The target is a DUF1871 domain-containing protein from Planctomycetia, and the sequence used here may be just one domain of it.

Target sequence: MADLYEVVREAVHTKWDPIGIGESALELGEYDSYVSGLCNLLRSNPSEVEVFGYLWIVETDSLGLMGNRQATEQFAKWLRELVST

The site brings together the two ends of the chain. On one side are M1, A2 and D3, followed by a helix carrying L4, E6, V7 and E10, with T14 and K15 further along. On the other are the helical residues W78, E81, L82 and V83, followed by a short tail, S84 and T85.

The binder is a nanobody of 124 residues, numbered sequentially rather than by an antibody scheme.

Starting design: DVQLVESGGGLVHPGGSLRLSCAASGRTSLVSNVGWFRQAPGKDREFVAAIKVITGSAYYADSVQGRFTISRDNDKNSVYLQMNSLKPEDTAVYYCAASNRPSRLRSASDAAYWGRGTQVTVSS

Co-folded model of the target and the binder:
Amino acid sequence: MADLYEVVREAVHTKWDPIGIGESALELGEYDSYVSGLCNLLRSNPSEVEVFGYLWIVETDSLGLMGNRQATEQFAKWLRELVST
Amino acid sequence: DVQLVESGGGLVHPGGSLRLSCAASGRTSLVSNVGWFRQAPGKDREFVAAIKVITGSAYYADSVQGRFTISRDNDKNSVYLQMNSLKPEDTAVYYCAASNRPSRLRSASDAAYWGRGTQVTVSS
């Protein structure tokens, strides 16, 4: 089975994709630089709010976007559920 | 895409044991939960047991709790169902199932991928 890194990497590119690159996002690896940090956070047993906070900083600060709060909240929930027992 | 192949079914007497295997191949990064459902003649498919791939958390239907154990080997892309203290009512076709959603796989409608099934028969 795929490890956490592989699952999160695919999800960031295919489920979240805040720039909206589309089908080629995963092949281009556009968000690869954020995946390891996100995995480290997910291993720390974070709250959903903490996951959202990380994603929001990536979206609005690192990527310079206006931010889509609803989409980013939904993705944070998806990620938190991924690592819940 | 994801392919699931079951093995290990057969005929055993009541009180016996069997071990089922499910080998996953393809885009296994899509798989979040893997488990087993079963279907007896004339009945709907029912949940048996499943495991969350990332955390290793196992969960069971009440009817098999304490008798069945699910485990995983992520390096071999495989999930196993150890079935002990088998009863005639455990007779069914056992299907490996997997979901691509992170929540627990407790309903057949939650499964995105299915195997072809393996027959388990518990009979005198």

At the outset, the binder's CDR1 meets the target's E10 through R27, S29 and L30. In CDR2, K52, I54 and T55 reach across both ends of the target, and P102 of CDR3 rests on the target's W78, E81 and L82. The binder's V53 and framework residues A24, N74 and N77 surround the target's M1.

All structures here are computed, as is every verdict on whether a change helps, hurts or preserves binding; nothing is measured. Each variant is built on the best design so far, called the reference, and compared with it.

I54L/S57T makes predicted binding weaker. Both changes are in CDR2. I54 lies against the target's L4, V7 and L82, and leucine keeps these partners while also reaching D3. Position 57 only grazes the target's T85, whether serine or threonine. Leucine branches further from the backbone than isoleucine and may fit the patch less well, but the loss cannot be assigned to either change alone.

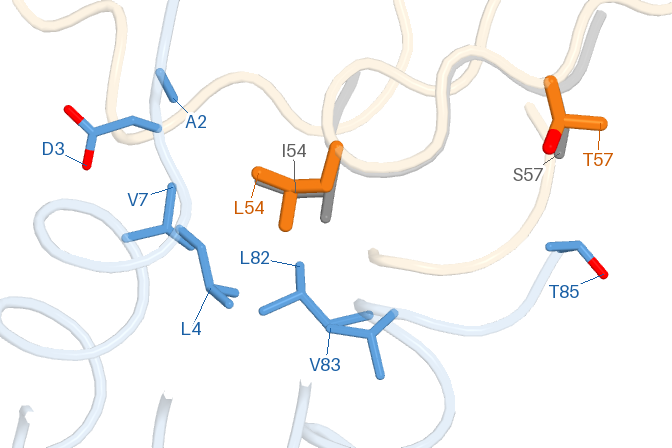
I54L/S57T near the target's D3, L4, V7, L82 and T85, with old side chains in gray, new ones in orange and target residues in blue. Each close-up shows one of several predicted models, with close polar atoms joined by dashes; the description keeps to bonds found in a majority of the models.

Introduced into the binder, K52R/R104E gives a predicted affinity that is severely compromised. In the reference, K52 hydrogen-bonds to the target's S84 and to the backbone of E81 and S84, while R104 in CDR3 brushes T85. The variant cannot be placed reliably on the target. Arginine may be too broad for the lysine's spot, or glutamate may be repelled near the target's acidic E81.

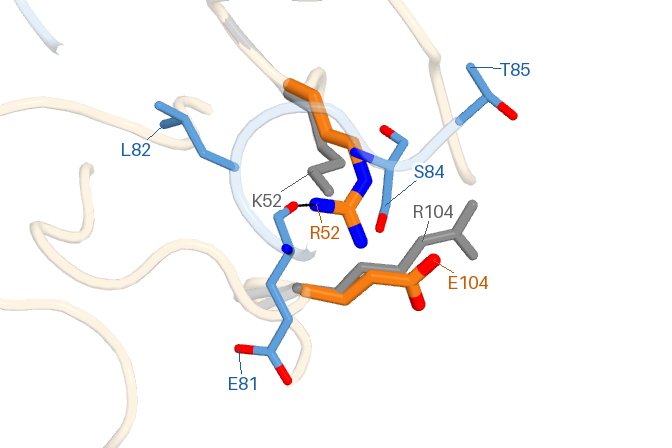
K52R/R104E with the target's E81, L82, S84 and T85.

Owing to I54Y, the modelled complex weakens sharply. Isoleucine's hydrophobic contacts with the target's L4, V7 and L82 give way to an arrangement too uncertain to read. A long, rigid ring with a polar tip plausibly fits poorly where a compact aliphatic side chain sat.

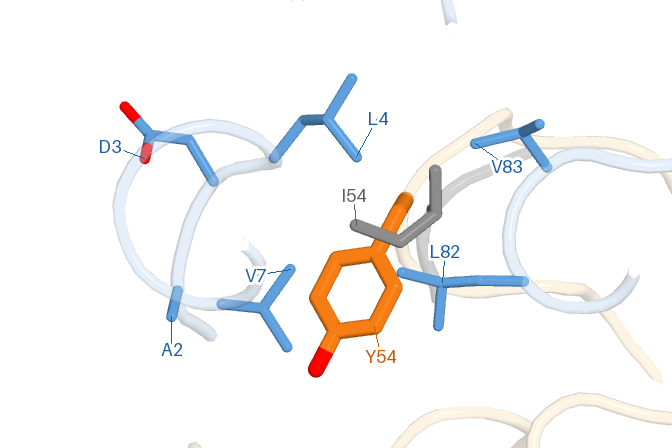
I54Y with the target's L4, V7, L82 and V83.

One would expect the S103I/R104K variant to bind the target more weakly than the reference. These CDR3 residues sit at the rim, S103 just touching the target's E81 and R104 just touching T85. No dependable binding geometry emerges for the variant, and such light contacts do not explain the loss.

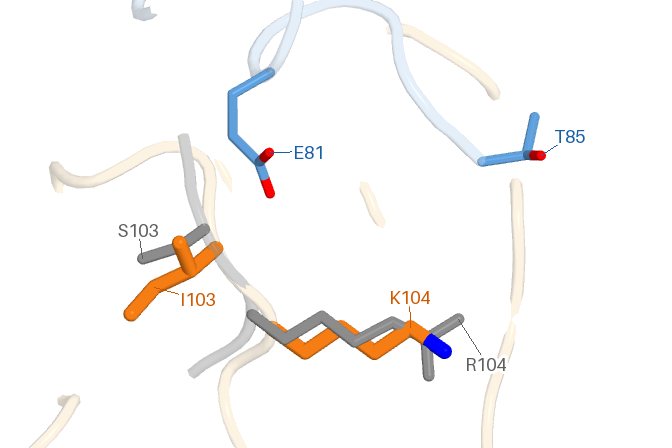
S103I/R104K with the target's E81 and T85.

Relative to the reference, L30Y/I54L is predicted to weaken the association greatly. L30 in CDR1 normally leans on the target's E10, and I54 covers the hydrophobic patch, but the variant's position on the target is unresolved. I54L also appeared in a milder loss, which casts suspicion on the bulky tyrosine without isolating it.

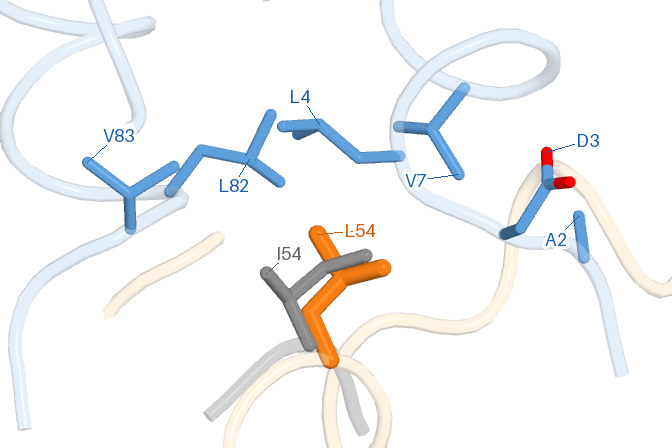
I54L with the target's L4, V7, L82 and V83.

Predicted binding under S29V/L30I is roughly preserved. S29 gives up its hydrogen bond to the target's E10, and the valine settles against A2, E6 and V7 instead. I30 has only a faint hold on E10, while the binder's K52 gains contact with the target's L82. New packing may offset what is lost at E10. With no gain, the starting design remains the reference.

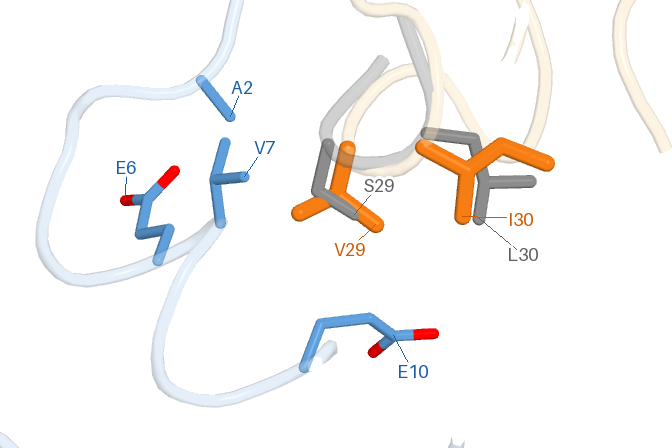
S29V/L30I with the target's A2, E6, V7 and E10.

N100T makes predicted binding much stronger. This CDR3 position is at the edge of the interface: asparagine skims the target's W78, and threonine skims both W78 and K15. That is too little to account for so large a gain. Threonine, branched close to the backbone, may steady the loop that presents P102, though this is conjecture. N100T is carried forward in the new reference.

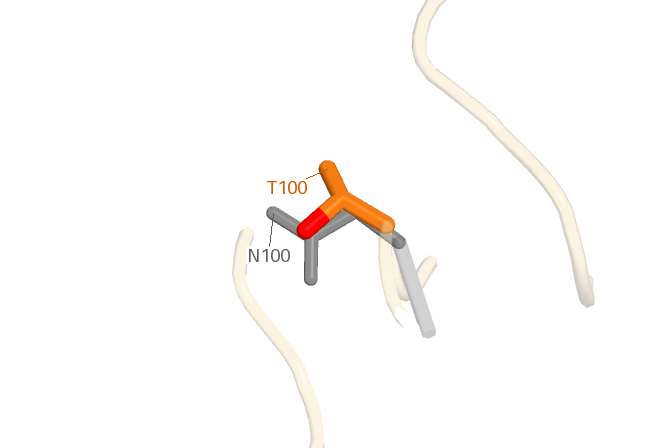
N100T, with no target residue close enough to be drawn.

Introduced into this reference, I54Y/T55V gives a far lower computed affinity. V55 rests on the target's V83 as threonine did. Y54 keeps V7 and L82 but trades L4 for A2, and the binder's K52 picks up packing against the target's S84. Further away, A24 leaves the target's M1, R27 loses its salt bridge to E10, and S29 comes off E6. The binder seems to sit differently against the start of the target chain.

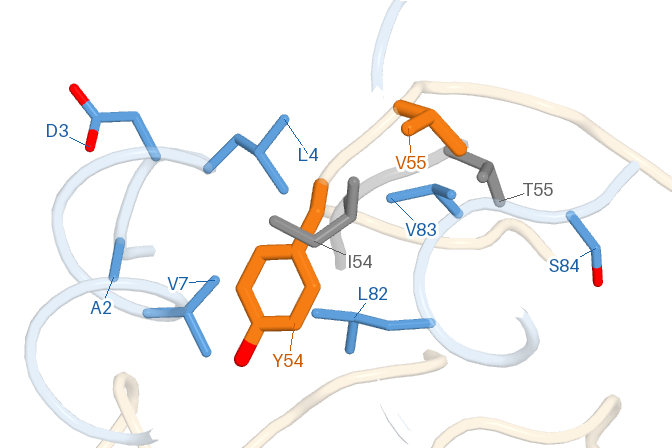
I54Y/T55V with the target's A2, L4, V7, L82 and V83.

Owing to I54Y alone, now on the N100T background, the predicted complex weakens severely. Tyrosine touches the target's L4, V7 and L82 and adds A2, and the binder's N74 gains a hydrogen bond to the A2 backbone. Yet A24, R27 and S29 suffer the same losses as before, so T55V is not needed for the damage. The ring apparently finds room only by disturbing other parts of the interface.

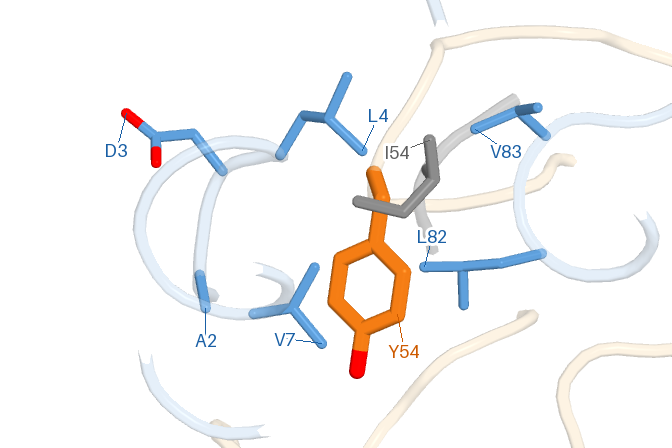
I54Y with the target's A2, L4, V7 and L82.

One would expect the L30F variant to bind far more weakly than the reference. Phenylalanine lies against the target's E10, as leucine did. Around it, the binder's V31 forms a backbone hydrogen bond with the target's A2, and V53 and I54 also move against A2. Again A24 loses M1, R27 loses E10 and S29 loses E6. Taken with L30Y/I54L, this suggests that position 30 has little room for an aromatic ring.

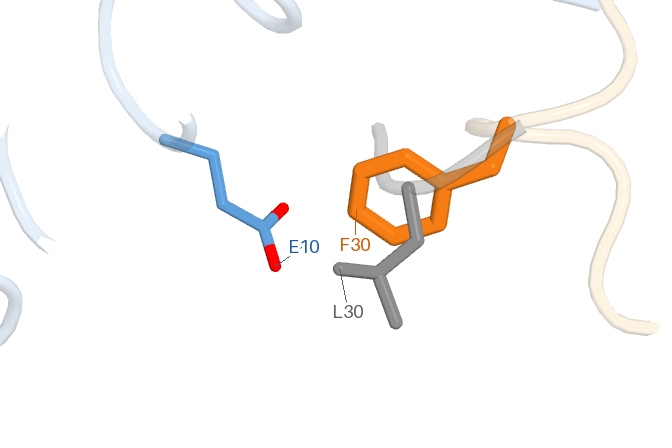
L30F with the target's E10.

Relative to the reference, T55G weakens the modelled association. Threonine sits against the target's V83, whereas glycine, lacking a side chain, makes no lasting contact. I54 now reaches V83, but K52 loses a hydrogen bond to the target's S84 and N74 loses its backbone bond to M1. The threonine probably both covers V83 and helps hold CDR2 in shape.

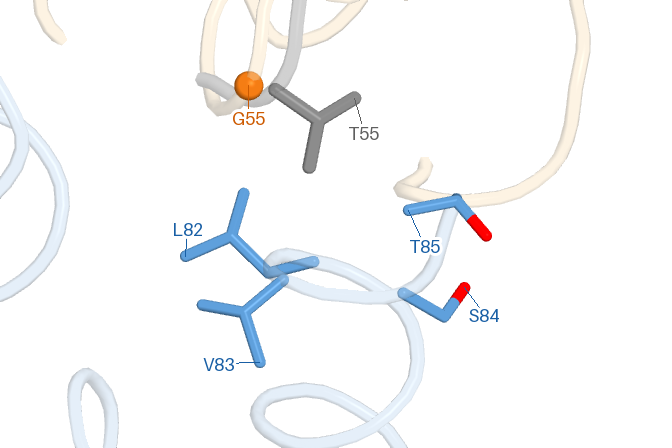
T55G with the target's L82, V83, S84 and T85.

Binding under S29I is predicted to be impaired. In the reference, serine touches the target's E6 and E10 and hydrogen-bonds to E10. Isoleucine keeps both neighbors and adds A2 but cannot make that bond, while the binder's L30 slips off E10 and A24 off M1. The earlier S29V/L30I lost the same bond at no clear cost, so isoleucine's extra bulk may matter too, although the backgrounds differ.

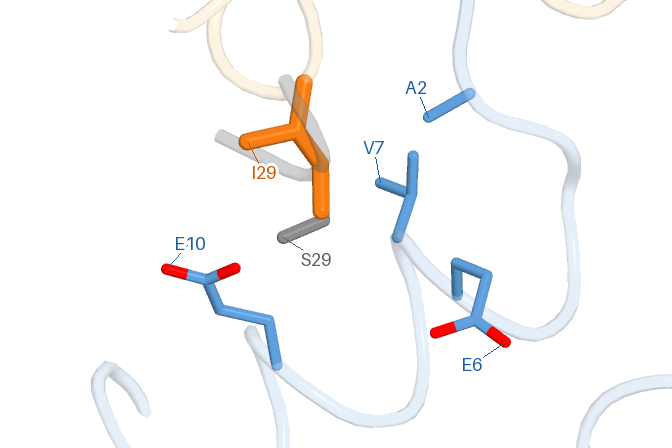
S29I with the target's A2, E6, V7 and E10.

P102F/S103R makes computed binding much weaker. P102 is the main foothold of CDR3, nestled against the target's W78, E81 and L82, while S103 only skirts E81. The variant yields no trustworthy placement. It exchanges two small residues for large ones and removes proline's constraint on the backbone, and either could upset the loop.

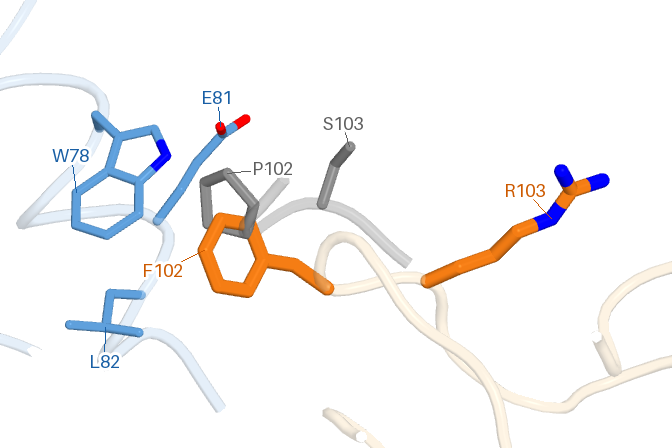
P102F/S103R with the target's W78, E81 and L82.

Introduced into the binder, S32I/S57H gives a predicted affinity that is improved. S32 in CDR1 scarcely reaches the target's L82, but isoleucine sits firmly against it. Histidine keeps the contact that position 57 now has with the target's T85. There are costs: K52 loses a hydrogen bond to S84, P102 its contact with L82, and R104 a hydrogen bond to the T85 backbone. Better hydrophobic cover of L82 is a plausible source of the gain, though histidine may contribute. Both changes join the reference.

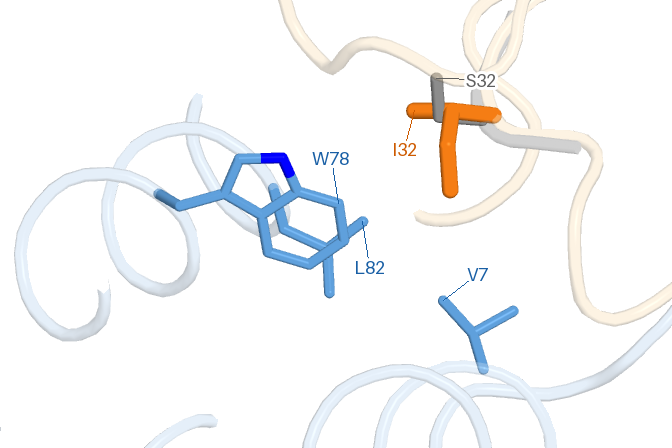
S32I with the target's V7, W78 and L82.

Owing to I32V/R101I, the modelled complex strengthens. Valine, one carbon smaller than isoleucine, still meets the target's L82. R101 in CDR3 had no persistent partner, and I101 lightly touches the target's W78. Meanwhile P102 regains L82, and K52 adds a salt bridge to the target's E81 and contact with T85. The smaller valine may leave room for P102 to share L82, but the two changes are not tested apart. Both are kept in the reference.

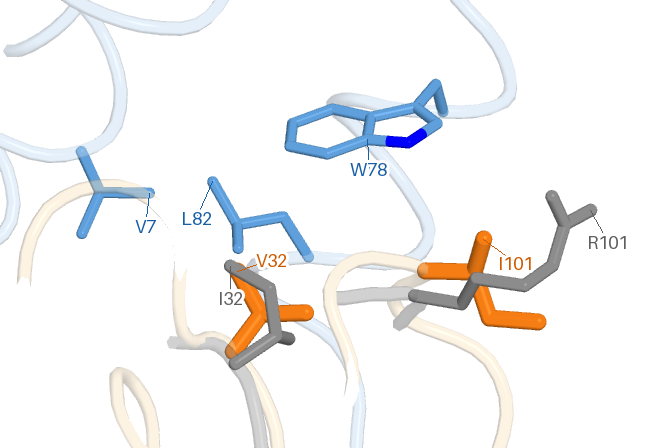
I32V/R101I with the target's V7, W78 and L82.

One would expect the V32Y variant to bind the target far less tightly. Tyrosine retains the target's L82 and extends to V7, but the rearrangement seen with L30F returns. The binder's V31, V53 and I54 engage the target's A2, while A24 loses M1, R27 its salt bridge to E10, and S29 its contact with E6. Position 32 appears to suit a modest aliphatic side chain, with a ring overfilling the space.

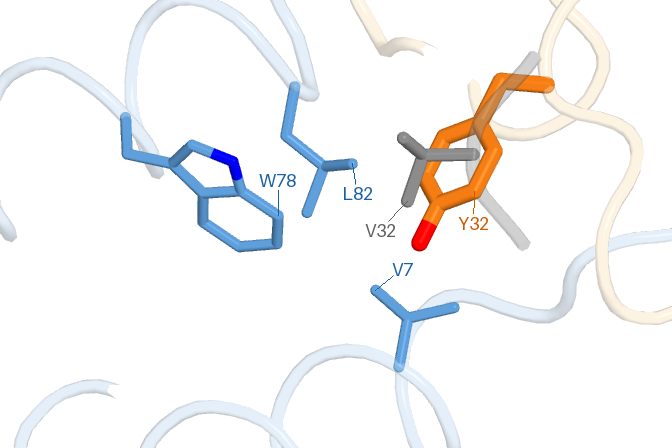
V32Y with the target's V7, W78 and L82.

Relative to the reference, K52Y/T55N markedly weakens the predicted association. Lysine supplies a salt bridge to the target's E81 and hydrogen bonds to the backbone of E81 and S84. The uncharged tyrosine gives these up, bonding to the L82 backbone and resting on L82 and T85. N55 bonds to the T85 backbone but abandons threonine's packing on V83 and S84, and the binder's H57 loses T85. The new hydrogen bonds seem a poor exchange, though the cost cannot be divided between the changes.

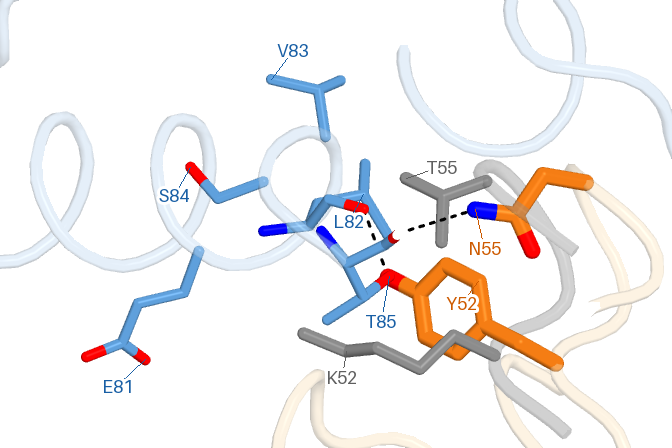
K52Y/T55N with the target's E81, L82, V83, S84 and T85.

The best design overall carries S32V/S57H/N100T/R101I. It is predicted to bind far better than the starting design, and its interface is modelled with confidence.

Final design: DVQLVESGGGLVHPGGSLRLSCAASGRTSLVVNVGWFRQAPGKDREFVAAIKVITGHAYYADSVQGRFTISRDNDKNSVYLQMNSLKPEDTAVYYCAASTIPSRLRSASDAAYWGRGTQVTVSS

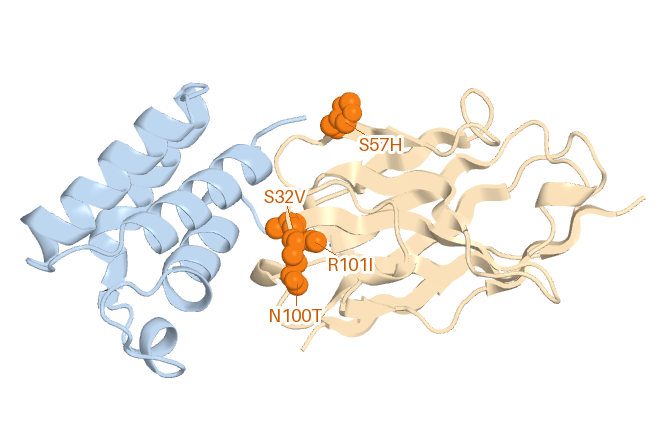
The whole final complex, with the target in pale blue, the binder in pale orange and the side chains that differ from the start as orange spheres.

The predictions favor a binder that covers the target's hydrophobic patch with compact side chains: isoleucine at 54 against L4, V7 and L82, valine at 32 against L82, and proline at 102 against W78, E81 and L82. Beside the patch, they favor lysine at 52 for the target's E81 and nearby backbone, and threonine at 55 over V83 and S84, with H57 and R104 meeting T85. In CDR3, threonine at 100 brings the largest gain despite very little direct contact, and isoleucine at 101 is favored as part of a pair.

At the start of the target chain, the favored arrangement keeps R27, a small S29 and an aliphatic L30 around the target's E10, with A24, V34, V53, N74 and N77 around M1. The main thing to avoid is aromatic bulk at binder positions 30, 32 and 54, where it can add contacts while costing the salt bridge to E10 and part of the hold on M1. Glycine at 55 and isoleucine at 29 are also disfavored, and K52 and P102, replaced only in paired changes, are best left in place on this evidence.